The target was a Lrp/AsnC family transcriptional regulator from Nitrososphaerota, possibly a single domain of it.

Target sequence: MPTAYVLINCDISHKTEVIKELSQLPGIFEVAEVHGAYDILVKLNQGSVDELKETIKWHLKKIPEIKSTVTLIAIESTDPGLS

Starting antibody Fv, each chain numbered sequentially from its first residue: VH: EVQLVQSGAEVKKPGASVKVSCKASGYTSTEKYYYWVRQAPGQGLEWIGEIFTEDGDTNFNEKFKSRATLTVDTSTSTAYLELSSLRSEDTAVYYCARPALRTYWGQGTLVTVSS VL: DIQMTQSPSSLSASVGDRVTITCKASQNDNIWRAWFQQKPGKAPKGLIRSADILESGVPSRFSGSGSGTDFTLTISSLQPEDFATYYCQQSDGKTSTFGQGTKVEIK

Modelled complex:
């Protein structure tokens, strides 16, 4: 089952609201506050890489106080999304 | 504050096309998404589709997928809905909206389809 | 294909009443939940997004809750300005669907 890890920077004054919205995503497994270059780490599990990409584009990135994201998809270490 | 200003009312004949504009103004003119929704007289809200402004990718209600085109002109901060092969049941108020912390709706554009 | 059932379709209530409106989705994979208020001749206004986050400027008497296929809008103490039609909305990542609406009328 494919997993996405999304590193998120957000408007600090709305971090609690962002975490709340992230917790409601399809396939949400974990939302963690982190220290360093990013503010939040999200772990998503869904049935396909395409589902993960759709969730990130059409749900996660709609959260208005998110400034930037980095997405890492952890599946078999070959060419995900080529089939 | 963001405002969405839509083009004026349209009267069309069956089989024609209509193109409704939605101009975003204010600091957030680089908003990531536009929704399109319609409401026939006396009816509820019906989602048409949405566009991601960064790459122009879209999602559509299956009902409209063959007849609707969504585009964005980023230089003018204007989103467009074009609906082709109009029928009388397409008579409705058409709204644009943004899915945001403070959801903003345009004022609506009445499209009337009559012979 | 997501189907949404909003109940009741209408209700009559008095100022000060607690009002609850329910939406049920046909599938358990809906996650994006919003509530909108619409008055006659006006565009809809967002009340709640992501099931329980109030939009800016929305009074605290409005609240949302729910998970899975069921979610609710509650008005804890109905005010005169709350008489309107309310719509729920859900998304599954591909499509978005509105409930049919609930008209809240003064008794």
């Amino acid at each position: 089952m494919p997993t996405a890890y999304v590193l998120i920077n957000c408007d600090i004054s709305h971090k609690t609201e962002v975490i709340k919205e992230l917790s409601q995503l399809p396939g949400i497994f974990e939302v963690a506050e982190v220290h360093g270059a990013y503010d939040i780490l999200v772990k998503l599990n869904q049935g396909s890489v395409d589902e993960l990409k759709e969730t990130i584009k059409w749900h996660l990135k709609k959260i208005p106080e998110i400034k930037s994201t980095v997405t890492l998809i952890a599946i078999e270490s070959t060419d995900p999304g080529l089939s | 504050e963001v405002q969405l200003v839509q083009s004026g009312a349209e009267v069309k004949k069956p089989g024609a096309s209509v193109k409704v504009s939605c101009k975003a103004s204010g600091y957030t003119s680089t908003e990531k998404y536009y929704y399109w929704v319609r409401q026939a007289p006396g009816q509820g809200l019906e989602w048409i589709g949405e566009i991601f402004t960064e790459d122009g990718d879209t999602n559509f209600n299956e009902k409209f997928k063959s007849r609707a085109t969504l585009t964005v002109d980023t230089s003018t901060s204007t989103a467009y809905l074009e609906l082709s092969s109009l029928r009388s049941e397409d008579t409705a108020v058409y709204y644009c909206a943004r899915p945001a912390l403070r959801t903003y709706w345009g004022q609506g554009t009445l499209v009337t389809v009559s012979s | 294909d997501i189907q949404m059932t909003q109940s009741p379709s209408s209700l009559s209530a008095s100022v000060g009443d607690r009002v609850t409106i329910t939406c049920k989705a046909s599938q358990n994979d809906n996650i994006w939940r919003a509530w909108f208020q619409q008055k006659p001749g006006k565009a809809p206004k967002g009340l709640i997004r992501s099931a329980d986050i109030l939009e800016s400027g929305v009074p605290s008497r409005f609240s949302g809750s729910g998970s899975g296929t069921d979610f609710t809008l509650t008005i804890s103490s109905l005010q005169p300005e709350d008489f309107a039609t309310y719509y729920c909305q859900q998304s599954d990542g591909k499509t978005s669907t509105f409930g049919q609406g609930t008209k809240v009328e003064i008794k």

Every verdict on binding below comes from a computed estimate of the interface, and the structures were modelled too; nothing was measured.

The first mutant carried light-chain G93Y, in CDR-L3, and its predicted effect was neutral. In the starting design, which served as the first reference, Gly93 made only slight contact with the target's Trp58 and His59. Tyr93 lay against His59 more fully but left Trp58. The added aromatic surface probably brought too little new contact to matter, and the starting design remained the reference.

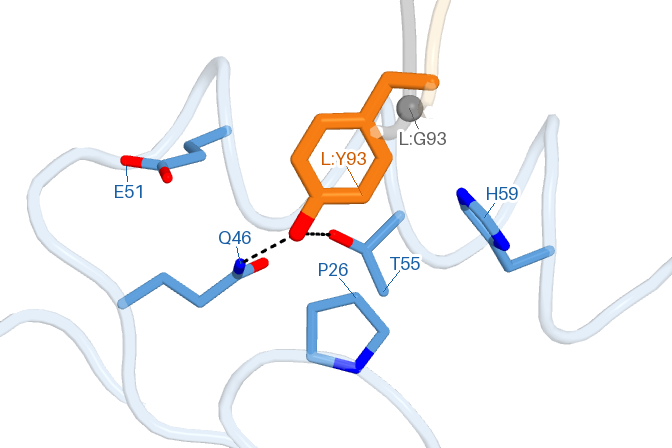
Close-up of light-chain G93Y near target residues including His59, with the old side chain in gray, the new one in orange and the target in blue. These views use one predicted model apiece and draw its polar contacts as dashes; the text counts only contacts that most of the models share.

Heavy-chain E50Q/F52D changed two CDR-H2 positions together, and computed binding stayed level. Glu50 had formed a salt bridge with the target's Lys62 and touched Trp58; Gln50 kept Trp58 and replaced the salt bridge with a hydrogen bond to Lys62. Phe52 had rested on Lys57 and Trp58, and Asp52 still touched both while adding a salt bridge to Lys57. The charge lost at one position and gained at the other may have balanced, though neither mutation was tested alone here. The reference did not change.

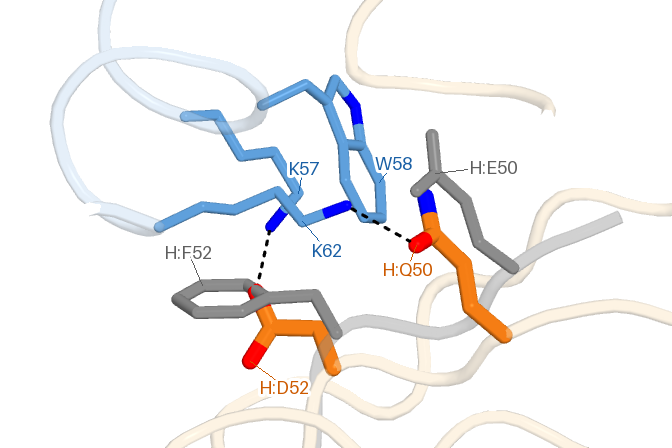
Close-up of heavy-chain E50Q/F52D with target residues Lys57, Trp58 and Lys62.

Light-chain I53A, in CDR-L2, was also predicted to be neutral. Ile53 had covered part of the target's Lys20 and Glu21, whereas the smaller Ala53 reached neither. Elsewhere the heavy chain shifted: Tyr33 lost its hydrogen bond to the backbone of Lys57 and its contact with Trp58, while Phe52 gained Lys62 and Leu101 gained His14. Those gains may have offset the losses. The starting design was kept.

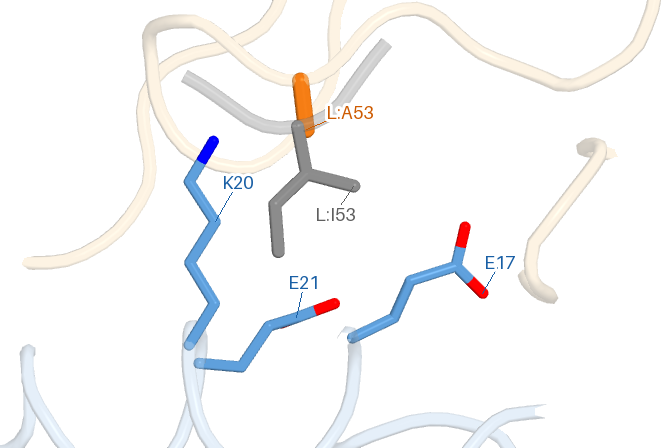
Close-up of light-chain I53A with target residues Glu17, Lys20 and Glu21.

With heavy-chain Y35W, in CDR-H1, no meaningful change in affinity was expected. Tyr35 had only grazed the target's Lys62, and Trp35 did not touch the target at all. A side chain with so small a part in the interface had little to lose, which probably explains the result. The reference stood.

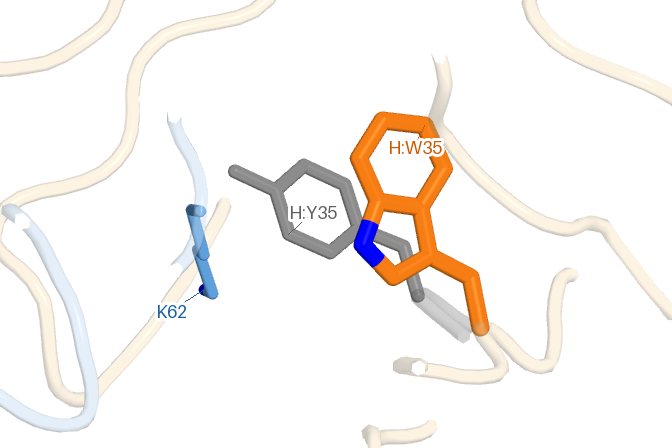
Close-up of heavy-chain Y35W with target residue Lys62.

The next mutant combined heavy-chain K32R/Y33R, in CDR-H1, with light-chain S50E, in CDR-L2, and was predicted to destabilize the complex. Arg32 gained hydrogen bonds to the backbone of the target's Ile66 and Lys67. Tyr33, however, had bonded to the backbone of Lys57 and lain against Trp58, Lys61 and Lys62; Arg33 kept only Lys62, a like charge. Ser50 had hydrogen-bonded to Glu21, and Glu50 of the light chain set a second negative charge beside it. Both like-charge pairings could plausibly have hurt, but the three mutations were not separated. None was carried forward.

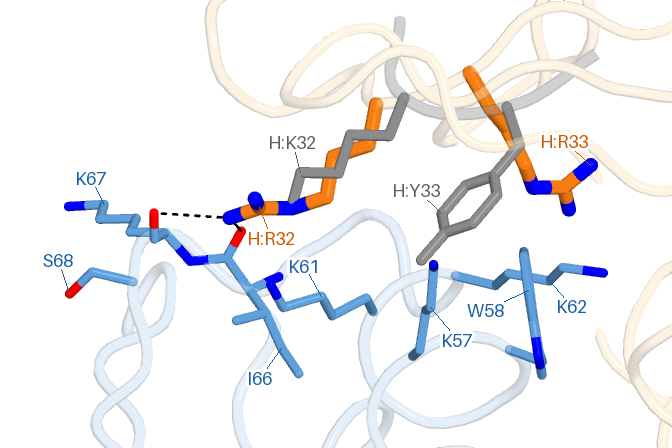
Close-up of heavy-chain K32R/Y33R with target residues including Lys57, Trp58, Lys61, Lys62 and Ile66.

Light-chain D92Y, in CDR-L3, was predicted to be beneficial. Its own contacts do not explain why: Asp92 had only brushed the target's His59, and Tyr92 made no lasting contact. The visible change was in the heavy chain, where Lys32 gained hydrogen bonds to the backbone of Lys61, Ile63 and Ile66 while Tyr33 gave up its bond to the backbone of Lys57 and its contact with Trp58. The mutant carrying D92Y became the new reference.

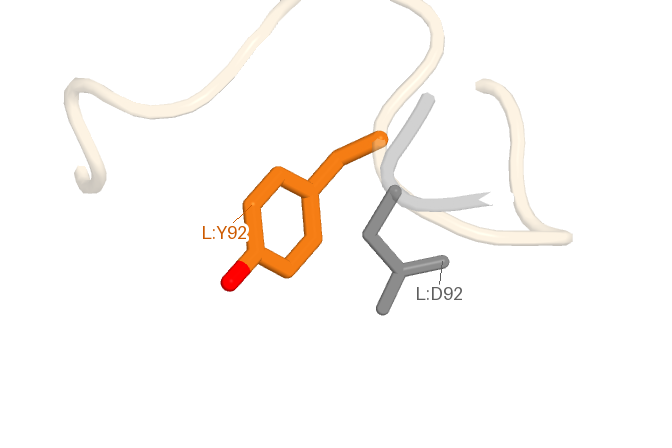
Close-up of light-chain D92Y, with no target residue close enough to be drawn.

Light-chain G93N returned to the neighboring CDR-L3 position, and its predicted effect was neutral. In this reference the backbone of Gly93 hydrogen-bonded to the target's His59. Asn93 lost that bond and gained no contact of its own, so the bond seems to have contributed little. The D92Y design remained the reference.

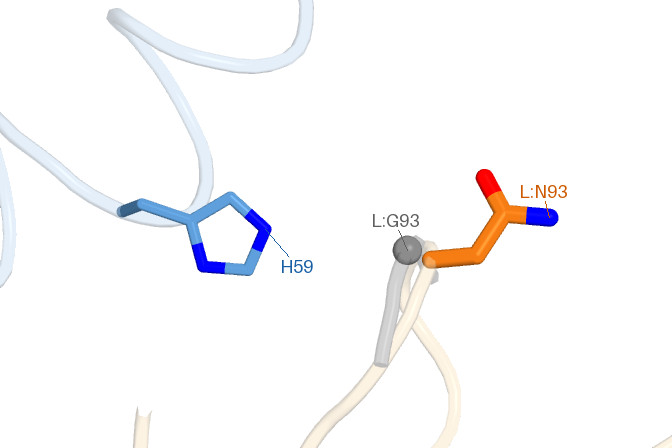
Close-up of light-chain G93N with target residue His59.

Heavy-chain E50L was expected to reduce affinity. Glu50 had paired a salt bridge to Lys62 with contact on Trp58; Leu50 kept the tryptophan but had no charge or polar group to offer the lysine. That missing partner is the likely cause, and it fits the earlier double mutant, in which Gln50 still hydrogen-bonded to Lys62. New light-chain contacts, Tyr92 with His59 and Lys94 with Trp58, did not make up the difference. The mutation was dropped.

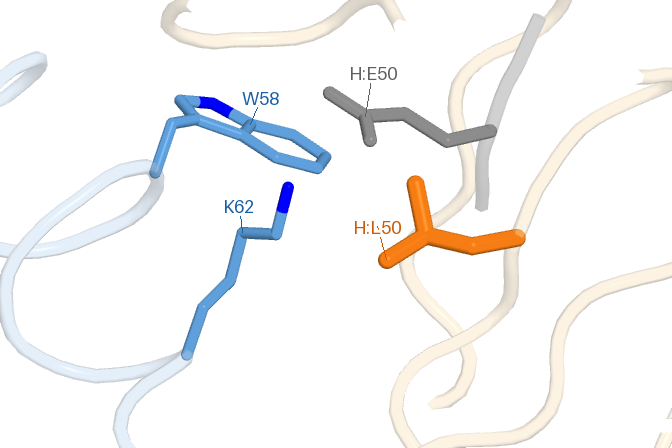
Close-up of heavy-chain E50L with target residues Trp58 and Lys62.

Heavy-chain F52Y, in CDR-H2, left computed binding about where it was. Phe52 had covered the target's Lys57, Trp58 and Lys61, and Tyr52 retained the first two. Tyr33 recovered its hydrogen bond to the backbone of Lys57 and its contact with Trp58, while Lys32 lost its three backbone bonds. Both residues are aromatic and of similar size, which may be why the swap cost nothing. The reference kept Phe52.

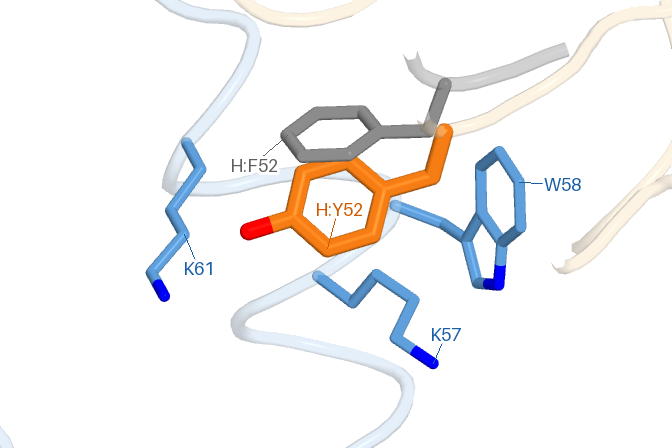
Close-up of heavy-chain F52Y with target residues Lys57, Trp58 and Lys61.

Heavy-chain D55E, also in CDR-H2, was predicted to be neutral. Asp55 had held a salt bridge with the target's Lys57, and the longer Glu55, though equally charged, lost it. Heavy-chain Asp57 also paired with Lys57 and may have cushioned the loss. Asp55 stayed in the reference.

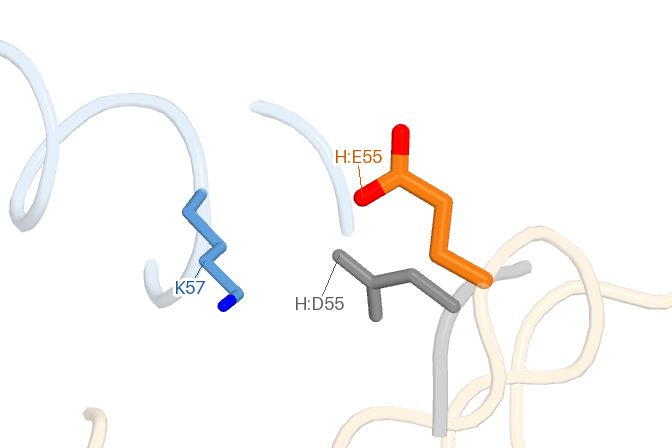
Close-up of heavy-chain D55E with target residue Lys57.

The predicted effect of light-chain D29I, in CDR-L1, was positive. Neither Asp29 nor Ile29 touched the target, so any benefit was indirect. Nearby, Ile31 came to rest on the target's Glu21 and Trp32 on Gln24, and the backbone hydrogen bond to His59 passed from Gly93 to Tyr92. These shifts accompany the gain without proving its cause. The reference now carried light-chain D92Y/D29I.

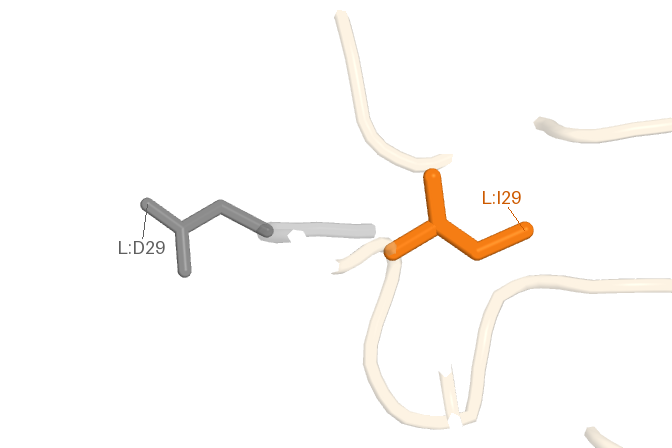
Close-up of light-chain D29I with the old binder laid onto the new pose, and no target residue close enough to be drawn.

Light-chain R49P, at a framework position, was predicted to destabilize the complex strongly. Arg49 had formed salt bridges with the target's Glu21 and Glu65 and touched Pro64; Pro49 kept only Pro64. Trp32 also lost Gln24, and heavy-chain Lys32 lost its bond to the backbone of Lys61. Proline restricts the backbone, so it may have disturbed the surrounding chain as well as removing the charge. Arg49 was retained.

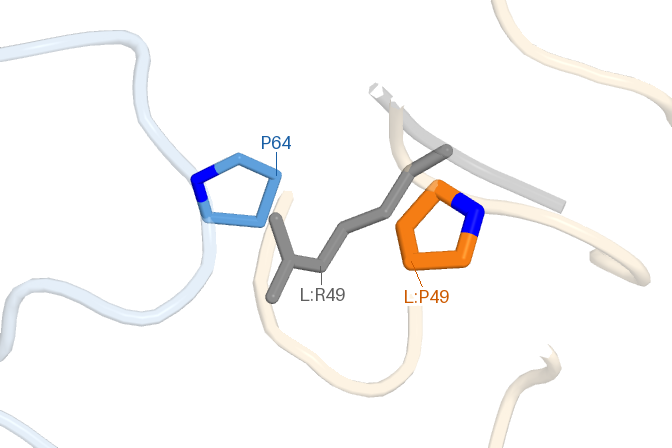
Close-up of light-chain R49P with target residue Pro64, the old binder laid onto the new pose.

Heavy-chain L101R, in CDR-H3, had a neutral predicted effect despite its new contacts. Leu101 had only lain against the target's Glu65. Arg101 formed a salt bridge with Glu65 and a hydrogen bond to His14, while light-chain Arg49 exchanged its own salt bridge with Glu65 for one with Glu17. The two arginines perhaps shared the same acidic patch, so that the gain was partly a trade. The reference kept Leu101 for the time being.

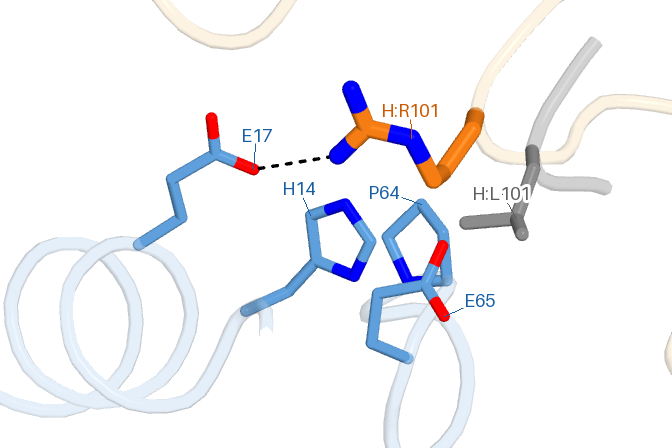
Close-up of heavy-chain L101R with target residues His14, Glu17, Pro64 and Glu65.

The same mutation then came back in company, as heavy-chain L101R with light-chain N30K/S96I, and this mutant was predicted to stabilize the complex. Arg101 again bonded to His14 and formed salt bridges with Glu65 and now Glu17. In CDR-L1, Lys30 lay on the target's Gln24, which Asn30 had only grazed; in CDR-L3, Ile96 made slight contact with Lys62, where Ser96 had made none. Because L101R alone had been neutral, the gain belongs to the set, and the shares of N30K and S96I are unknown. All three mutations entered the reference.

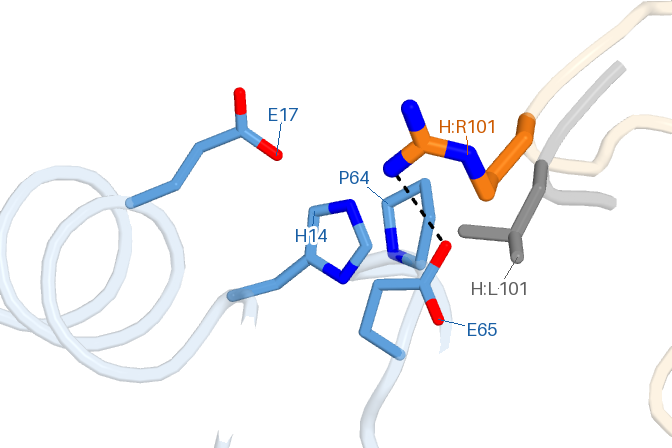
Close-up of heavy-chain L101R, from the mutant also carrying light-chain N30K/S96I, with target residues His14, Glu17, Pro64 and Glu65.

Heavy-chain A100G, in CDR-H3, was paired with light-chain R33L, in CDR-L1, and computed binding went up. Neither change added a contact of its own: Gly100 grazed the target's Pro64 just as Ala100 had, and position 33 was away from the target with either residue. Elsewhere, Lys30 gained a hydrogen bond to the backbone of Leu25, and light-chain Ile53 settled on Glu21. The contacts do not show which mutation helped, and both were carried forward.

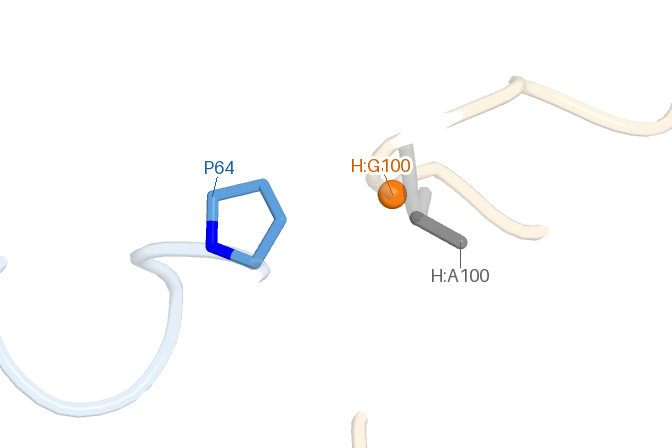
Close-up of heavy-chain A100G with target residue Pro64.

Heavy-chain E50N was predicted to be deleterious. Asn50 still touched the target's Trp58, but the salt bridge between Glu50 and Lys62 was gone and nothing replaced it. Asparagine is polar but uncharged and shorter than glutamate or glutamine, so it probably could not serve the lysine as they had. Glu50 remained in the reference.

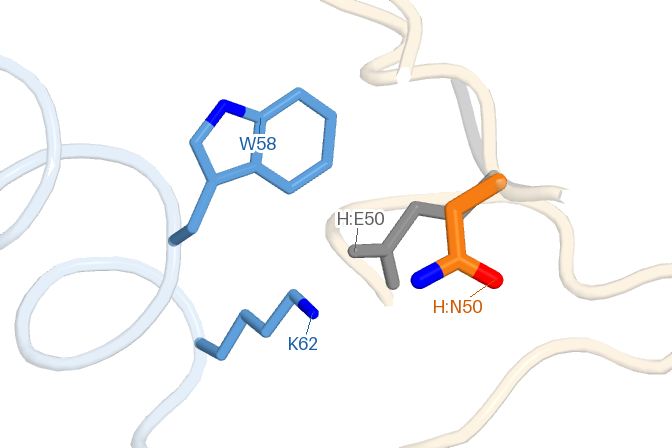
Close-up of heavy-chain E50N with target residues Trp58 and Lys62.

Heavy-chain R101F was likewise expected to reduce affinity. Arg101 had supplied a hydrogen bond to His14 and a salt bridge to Glu65; Phe101 lay against Pro64 and Glu65 without either. Light-chain Arg49 picked up a salt bridge with Glu65, evidently not enough to compensate. Loss of the positive charge beside an acidic residue is a reasonable explanation, although Leu101 had matched Arg101 in the earlier reference. Arg101 was kept.

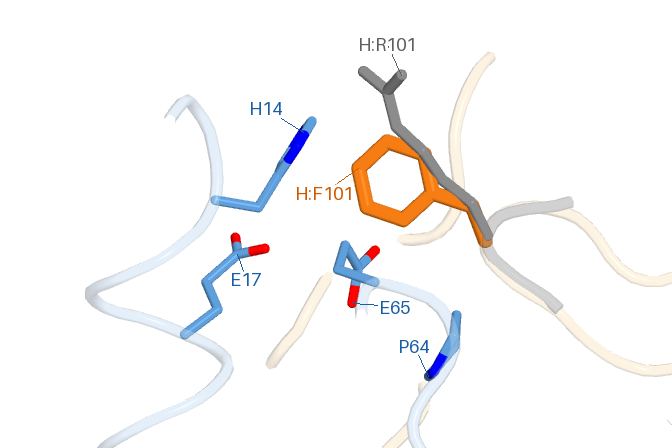
Close-up of heavy-chain R101F with target residues His14, Glu17, Pro64 and Glu65.

Light-chain R49G revisited the framework position, and the predicted effect was neutral. Arg49 had formed salt bridges with the target's Glu17 and Glu21 and touched Pro64, all of which Gly49 gave up. Heavy-chain Arg101 gained a salt bridge with Glu21 and contact with Pro64, and may have covered for the missing arginine. The reference was left unchanged.

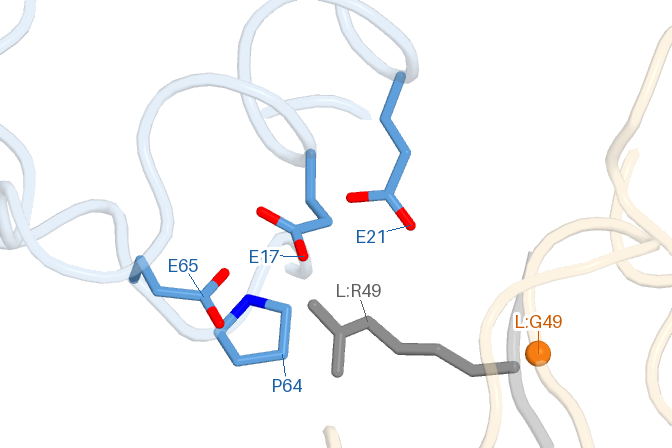
Close-up of light-chain R49G with target residues Glu17, Glu21, Pro64 and Glu65.

The overall best design was therefore the reference carrying heavy-chain A100G/L101R and light-chain D29I/N30K/R33L/D92Y/S96I, with computed binding far better than that of the starting design.

Best design: VH: EVQLVQSGAEVKKPGASVKVSCKASGYTSTEKYYYWVRQAPGQGLEWIGEIFTEDGDTNFNEKFKSRATLTVDTSTSTAYLELSSLRSEDTAVYYCARPGRRTYWGQGTLVTVSS VL: DIQMTQSPSSLSASVGDRVTITCKASQNIKIWLAWFQQKPGKAPKGLIRSADILESGVPSRFSGSGSGTDFTLTISSLQPEDFATYYCQQSYGKTITFGQGTKVEIK

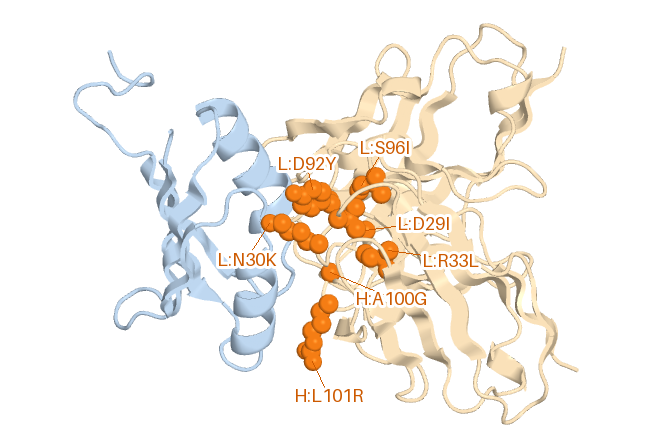
The whole final complex, with the target in pale blue, the binder in pale orange and the side chains that differ from the start as orange spheres.

The predictions favor a binder that matches the two charged faces of this site. Toward the target's Lys57 and Lys62, the heavy chain should present acids. Position 50 is the clearest case: glutamate served best, leucine and asparagine were each predicted to weaken binding, and glutamine held level only alongside F52D. Asp55 and Asp57 both paired with Lys57, and position 55 tolerated glutamate. Position 52 suited an aromatic residue over Lys57 and Trp58, and tyrosine did as well as phenylalanine.

Toward Glu17, Glu21 and Glu65, the binder should present positive charge. Arginine at heavy-chain 101 was neutral when first tried alone, but replacing it with phenylalanine later was predicted to be harmful. Light-chain Arg49 also served these acids; glycine was tolerated there once Arg101 was in place, whereas proline, tried before that, was strongly unfavorable and is best avoided. Light-chain Lys30 reached Gln24 and the backbone of Leu25, though its benefit was never isolated.

Like charges are best kept apart: arginine at heavy-chain 33 beside Lys62, and glutamate at light-chain 50 beside Glu21, appeared together in a mutant predicted to bind worse, so the blame cannot be divided. Heavy-chain 35 and light-chain 53 and 93 tolerated the changes tried. Finally, tyrosine at light-chain 92 and isoleucine at light-chain 29 were each favored alone without any direct contact to explain it, a reminder that positions at the edge of an interface deserve testing too.